Client: The target is the flagella basal body P-ring formation protein FlgA from Roseobacteraceae.

Target sequence: MAQVVVPTRTVRADAIITEMDVMIGNVSAADGFDRLRDVIGQEARVVLYAGRPIMLDQIGPPAIVDRNQIVSLFFEGRGLRIATEGRALERGGVGDNIRVMNLASRATLFGQVQQDGTIQIRQ

Starting binder: EPRRYSFEADGPVEITDPDYRAALEAFADRMGFTADTSQTVRARFTLPDGDEVVATLTVRALRR

Predicted starting complex, target first:
Amino acid sequence: MAQVVVPTRTVRADAIITEMDVMIGNVSAADGFDRLRDVIGQEARVVLYAGRPIMLDQIGPPAIVDRNQIVSLFFEGRGLRIATEGRALERGGVGDNIRVMNLASRATLFGQVQQDGTIQIRQ
Amino acid sequence: EPRRYSFEADGPVEITDPDYRAALEAFADRMGFTADTSQTVRARFTLPDGDEVVATLTVRALRR
Repeated sequence: MAQVVVPTRTVRADAIITEMDVMIGNVSAADGFDRLRDVIGQEARVVLYAGRPIMLDQIGPPAIVDRNQIVSLFFEGRGLRIATEGRALERGGVGDNIRVMNLASRATLFGQVQQDGTIQIRQ
Repeated sequence: EPRRYSFEADGPVEITDPDYRAALEAFADRMGFTADTSQTVRARFTLPDGDEVVATLTVRALRR
């Protein structure tokens, strides 16, 4: 039986999870985390309640892009790199794929948050 | 087929390479340009010798 990580106390949405916030609980969950190191330092995406398993979709990398932030969108292909302006429609951290809007066309698309806070759009 | 977009560079860069034009069209398609859309963008072109050129392009969707 795999035991999973649970909060020791309520963790607010958008909070960074600390060592004091979590423990290995006496419960199991299929989509839970089984190692504290995979949870500590992550950001809560929703409120986390004491004693309830932390699920894969409830945490993620600390956000470096906020909802409604103006961001650079990069498109690359065939020896060409194109930069334009967009608006982040979701909060996200490095590696997250988030919805963004091209400011000129208002089209919504997905892109990956980069370490410098830019968004990579795939061809 | 009729051209769906125009790409006009500011400065000495001429966009005649078919691969660059294809990439610019993919960009415009991906970014949702329509007939009433016009945007300036910054583009970096990697030349065959490895040098890079940065240009500002005006991208405009053409009416069908």

Consultant: Every structure and binding outcome discussed here is a computational prediction, not a measurement.

Client: What do the binder substitutions Phe27Gly, Arg42Tyr and Arg44Lys do?

Consultant: They are predicted to be neutral, so the starting design remains the reference. Helix residue Phe27 lies against target Phe75, Ile82 and Thr84, whereas glycine only grazes Phe75 and Ile82. Strand positions 42 and 44 keep their backbone hydrogen bonds to target Ala83 and Arg81. Losing the like-charge pairing of Arg44 with Arg81 may offset the missing ring.

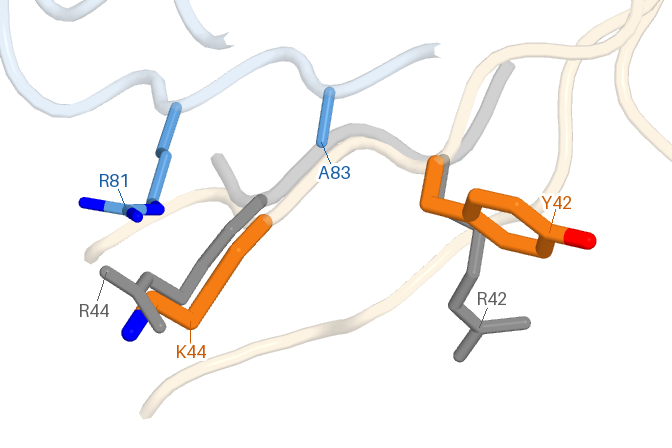
Arg44Lys and Arg42Tyr near target Arg81 and Ala83, with old side chains gray, new ones orange and target residues blue. The close-ups each come from a single predicted structure, whose polar contacts are dashed; the text counts only contacts that most of the models share.

Client: What about Gln39Thr and Arg42Pro, both in that strand?

Consultant: This variant comes out ahead in the prediction and becomes the reference. Position 39 gives up hydrogen bonds to target Thr84 and Asn102 but still touches Ala104. Proline, lacking an amide hydrogen, trades the pairing with target Ala83 for a backbone bond to Thr84. The strand may settle better this way, though neither substitution is isolated.

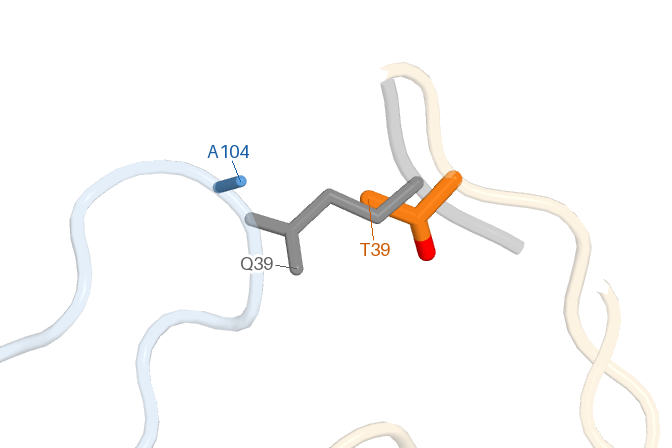
Gln39Thr beside target Ala104, with the old binder superposed on the new pose.

Client: And adding Asp29Arg, Arg30Ala and Ala43Val?

Consultant: The combination is predicted to strengthen binding and is carried forward as the reference. In the helix, Arg29 now brushes target Gln123, while Ala30 keeps contact with Phe75 and Gln123 but loses a hydrogen bond. In the strand, Val43 rests against target Ile82, which alanine hardly reached. That added hydrophobic contact is a plausible contributor.

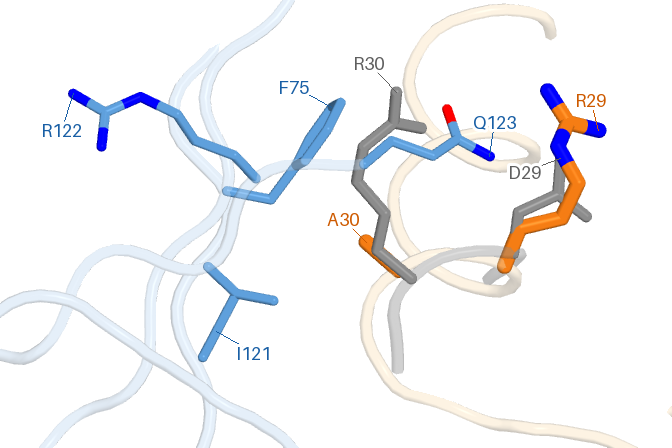
Arg30Ala and Asp29Arg near target Phe75, Ile121, Arg122 and Gln123.

Client: How do Phe27Val, Arg29Ser and Met31Tyr fare?

Consultant: They fall far behind in the prediction, with no reliable placement of the binder. In the reference, helix residue Met31 nestles against target Leu73, Phe74 and Ile121. A rigid tyrosine may fit poorly there, and valine offers less surface than Phe27.

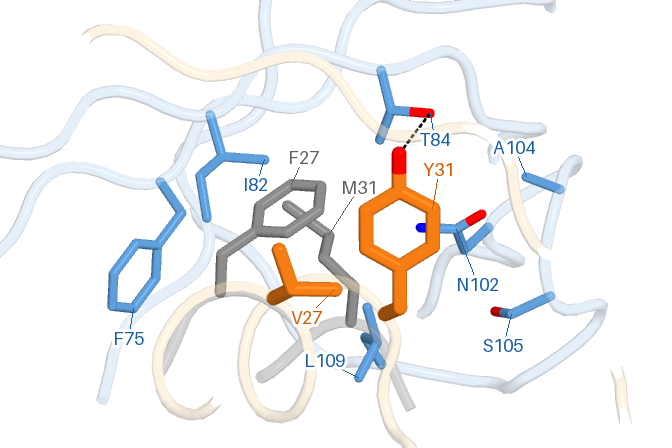
Met31Tyr and Phe27Val amid target Phe75, Ile82, Thr84, Asn102 and Leu109.

Client: What happens with Phe27Ser and Thr46Trp?

Consultant: They are predicted to weaken binding greatly. Ser27 still meets target Phe75 and Ile82 but no longer Thr84. Strand residue Thr46 pairs with the backbone of target Arg81; tryptophan loses that bond and leans on Gly79. Binder Pro42 also loses its bond to Thr84, suggesting a disturbed strand.

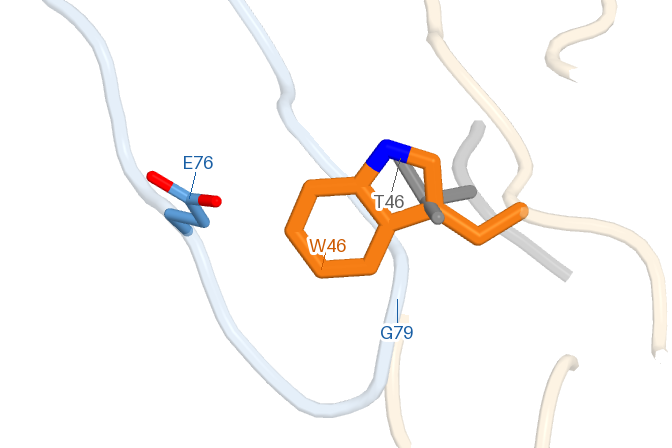
Thr46Trp near target Glu76 and Gly79, with the old binder superposed on the new pose.

Client: And Phe27Met with Arg29Leu?

Consultant: The pair is predicted to be strongly deleterious, and the binder's position becomes uncertain. Flexible methionine may not reproduce the ring's fit against target Phe75, Ile82 and Thr84, but the loss of Arg29 beside Gln123 could also matter.

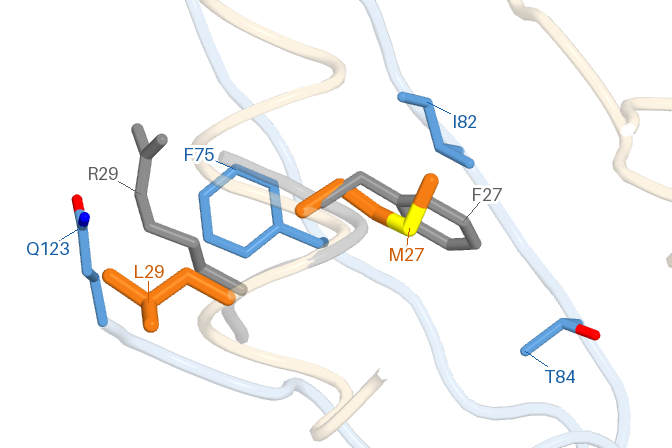
Phe27Met and Arg29Leu near target Phe75, Ile82, Thr84 and Gln123.

Client: What about Ala26Glu, Arg29Ala and Pro48Ala?

Consultant: This variant comes out behind in the prediction. Helix position 26 keeps its contact with target Phe75 and adds Gln123 and a salt bridge to Arg78. Ala29 loses the light touch on Gln123, and loop position 48 still skims target Gly79. These contacts do not explain the decline.

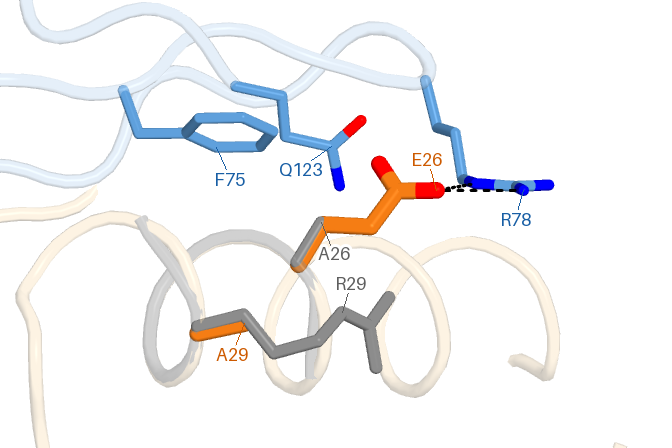
Ala26Glu and Arg29Ala near target Phe75, Arg78 and Gln123.

Client: How about Ala23Glu and Phe27His?

Consultant: The prediction puts them far behind and yields no trustworthy complex. Helix residue Ala23 normally sits against target Arg78 and Leu80. Both replacements bring polar groups to a largely hydrophobic face, where shedding water is probably costly.

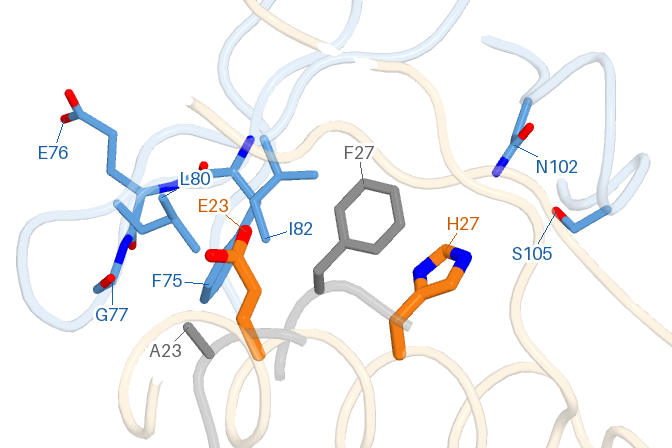
Ala23Glu and Phe27His near target Phe75, Leu80 and Ile82, with the variant superposed on the reference pose.

Client: What do Val43Tyr and Pro48Gln do?

Consultant: They are predicted to weaken binding sharply. Position 43 leaves target Ile82 for Ala104, and Gln48 pairs with the backbone of target Arg81. Binder Pro42 and Arg44 lose their bonds to Thr84 and Ala83. The strand appears to slide, perhaps to accommodate the larger ring.

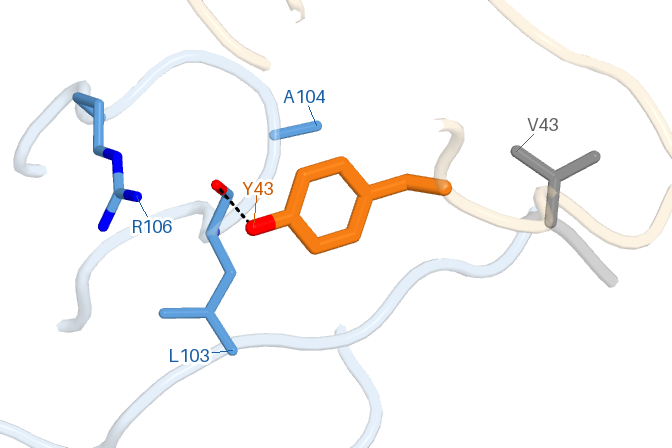
Val43Tyr near target Leu103, Ala104 and Arg106, with the old binder superposed on the new pose.

Client: And Ala26Glu with Ser38Pro and Thr39Gln?

Consultant: These are predicted to be neutral, leaving the reference unchanged. Glu26 again forms a salt bridge with target Arg78, Gln39 hydrogen-bonds to the backbone of target Ala104, and loop position 38 stays clear of the target. The new polar bonds may only repay the cost of displacing water.

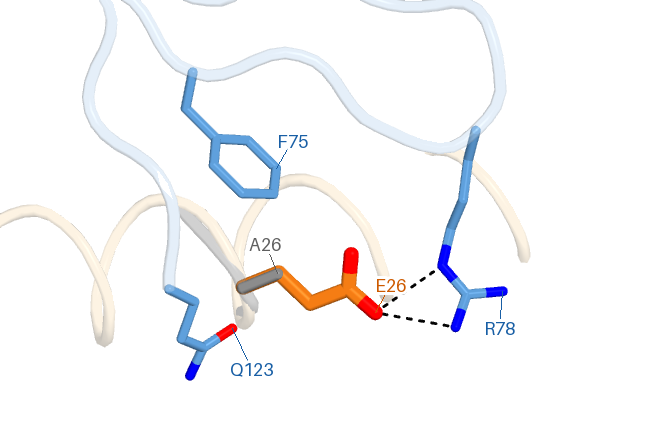
Ala26Glu near target Phe75, Arg78 and Gln123.

Client: What about Phe27Trp and Phe45Gln?

Consultant: A large loss of binding is predicted. Trp27 retains target Phe75 and Ile82 but misses Thr84. Strand residue Phe45 covers target Leu80 and Ile82, while glutamine reaches only Leu80. Helix and strand both seem to seal the hydrophobic patch less well.

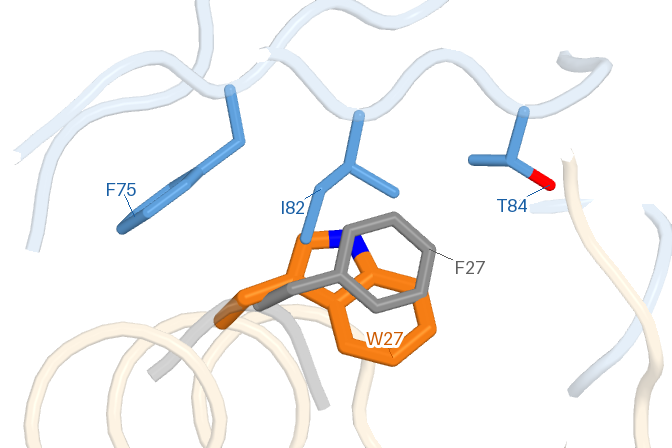
Phe27Trp against target Phe75, Ile82 and Thr84.

Client: How do Arg44Asp and Pro48Gln compare?

Consultant: They come out far behind in the prediction, without a dependable binding geometry. In the reference, Arg44 pairs with the backbone of target Ala83. Aspartate is a poor strand former and could undermine that pairing, although losing Pro48 beside target Gly79 may contribute.

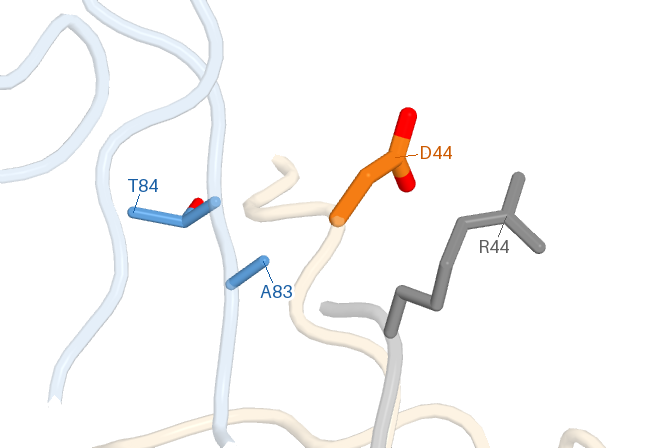
Arg44Asp near target Ala83 and Thr84, with the variant superposed on the reference pose.

Client: And Ala30Pro with Pro42Met?

Consultant: Their predicted effect is severely deleterious, and the docking is unresolved. Proline probably distorts the helix where Ala30 meets target Phe75 and Gln123. Methionine also removes the backbone constraint where Pro42 bonds to target Thr84.

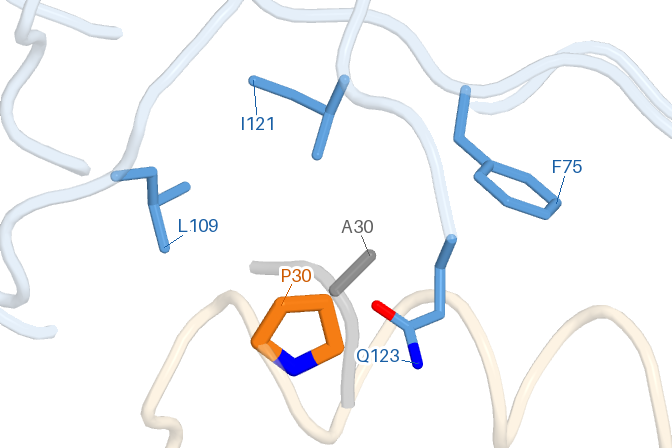
Ala30Pro near target Phe75, Leu109, Ile121 and Gln123.

Client: What happens with Val43Phe, Phe45Tyr and Pro48Gln?

Consultant: Predicted binding is much weaker. Phe43 spreads over target Leu80 and Ile82, Tyr45 loses Ile82, and Gln48 makes no lasting contact. Binder Arg44 now pairs with target Arg81, and Pro42 loses its bond to Thr84. Again, a ring at position 43 accompanies a displaced strand.

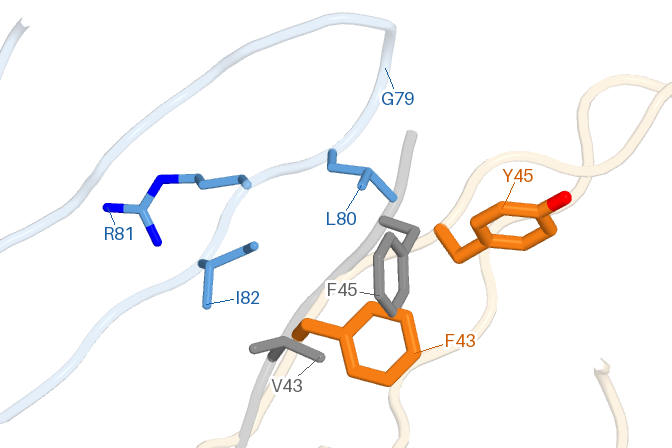
Val43Phe and Phe45Tyr near target Leu80, Arg81 and Ile82, with the old binder superposed on the new pose.

Client: What about Ala26Val and Met31Glu?

Consultant: The variant lands far behind in the prediction. Val26 only skims target Phe75 and its neighbors. Glu31 hydrogen-bonds to target Asn102 and Ser105 but abandons Leu73, Phe74 and Ile121, while binder Phe33 loses Ala104 and Ser105. Polar bonds seem a poor exchange for this hydrophobic packing.

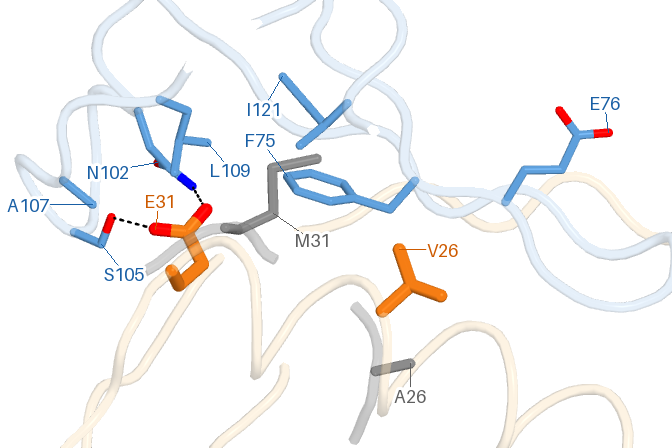
Met31Glu and Ala26Val near target Phe75, Asn102, Ser105 and Ile121.

Client: And Arg29Pro with Phe33Leu?

Consultant: They are predicted to be highly deleterious, with no convincing arrangement of the complex. Proline likely disrupts the helix near target Gln123, and leucine may not replace loop residue Phe33 against target Ala104 and Ser105.

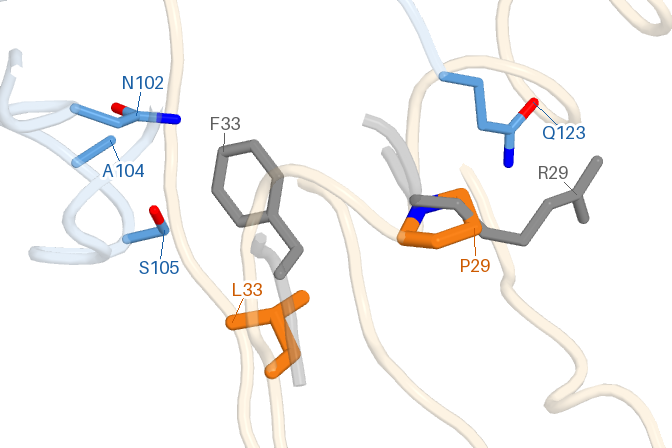
Phe33Leu and Arg29Pro near target Ala104, Ser105 and Gln123, with the variant superposed on the reference pose.

Client: How do Ala23Trp, Phe33Leu and Thr46Gln fare?

Consultant: They are predicted to weaken binding substantially. Trp23 reaches beyond target Arg78 and Leu80 to residues including Phe75 and Ile82, and bonds to the backbone of Gly77. However, Leu33 hardly meets target Ser105, Gln46 keeps only its backbone pairing with Arg81, and binder Phe27 loses Thr84. The bulky tryptophan may nudge the helix aside.

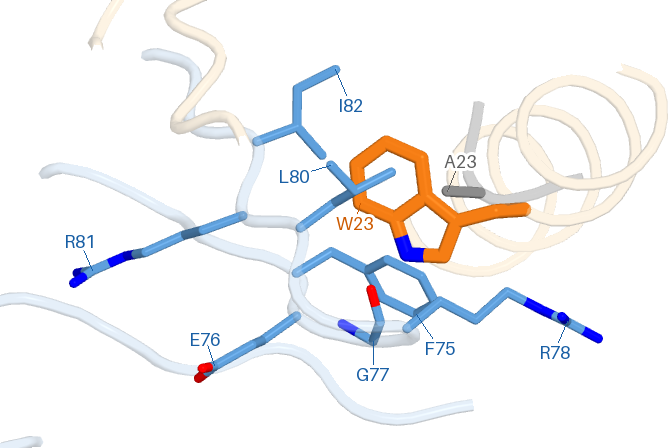
Ala23Trp against target Phe75, Gly77, Arg78, Leu80 and Ile82.

Client: Which design is best overall?

Consultant: The reference carrying Asp29Arg, Arg30Ala, Gln39Thr, Arg42Pro and Ala43Val comes out far ahead of the start, with a confidently predicted interface.

Its sequence is: EPRRYSFEADGPVEITDPDYRAALEAFARAMGFTADTSTTVPVRFTLPDGDEVVATLTVRALRR

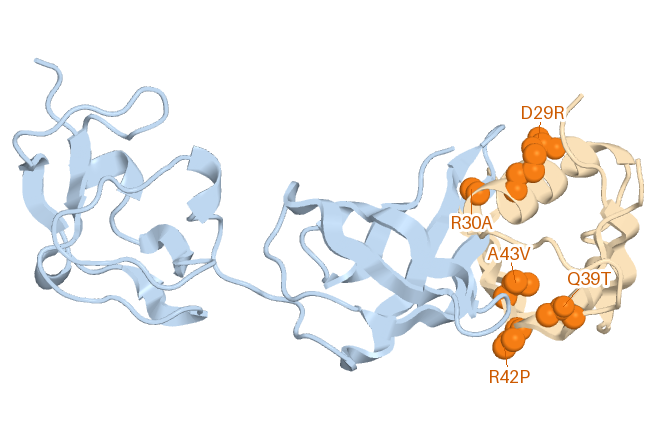
The final complex, with the target pale blue, the binder pale orange and side chains that differ from the start as orange spheres.

Client: What does this target want from a binder?

Consultant: The predictions favor a helix and strand that together cover target Phe75, Leu80 and Ile82. On the helix, they favor alanines at 23, 26 and 30, phenylalanine at 27, and methionine at 31 reaching target Leu73, Phe74 and Ile121. Loop residue Phe33 covers target Ala104 and Ser105. On the strand, compact Val43 and aromatic Phe45 meet target Ile82, while the backbones of Pro42, Arg44 and Thr46 bond to target Thr84, Ala83 and Arg81.

Every variant combines substitutions, so individual preferences remain inferences; even Phe27Gly is tolerated in combination on the starting design. Still, the predictions argue against prolines within the helix, rings at 43, polar replacements at 31 or 45, and added contacts that come at the expense of the existing strand pairing.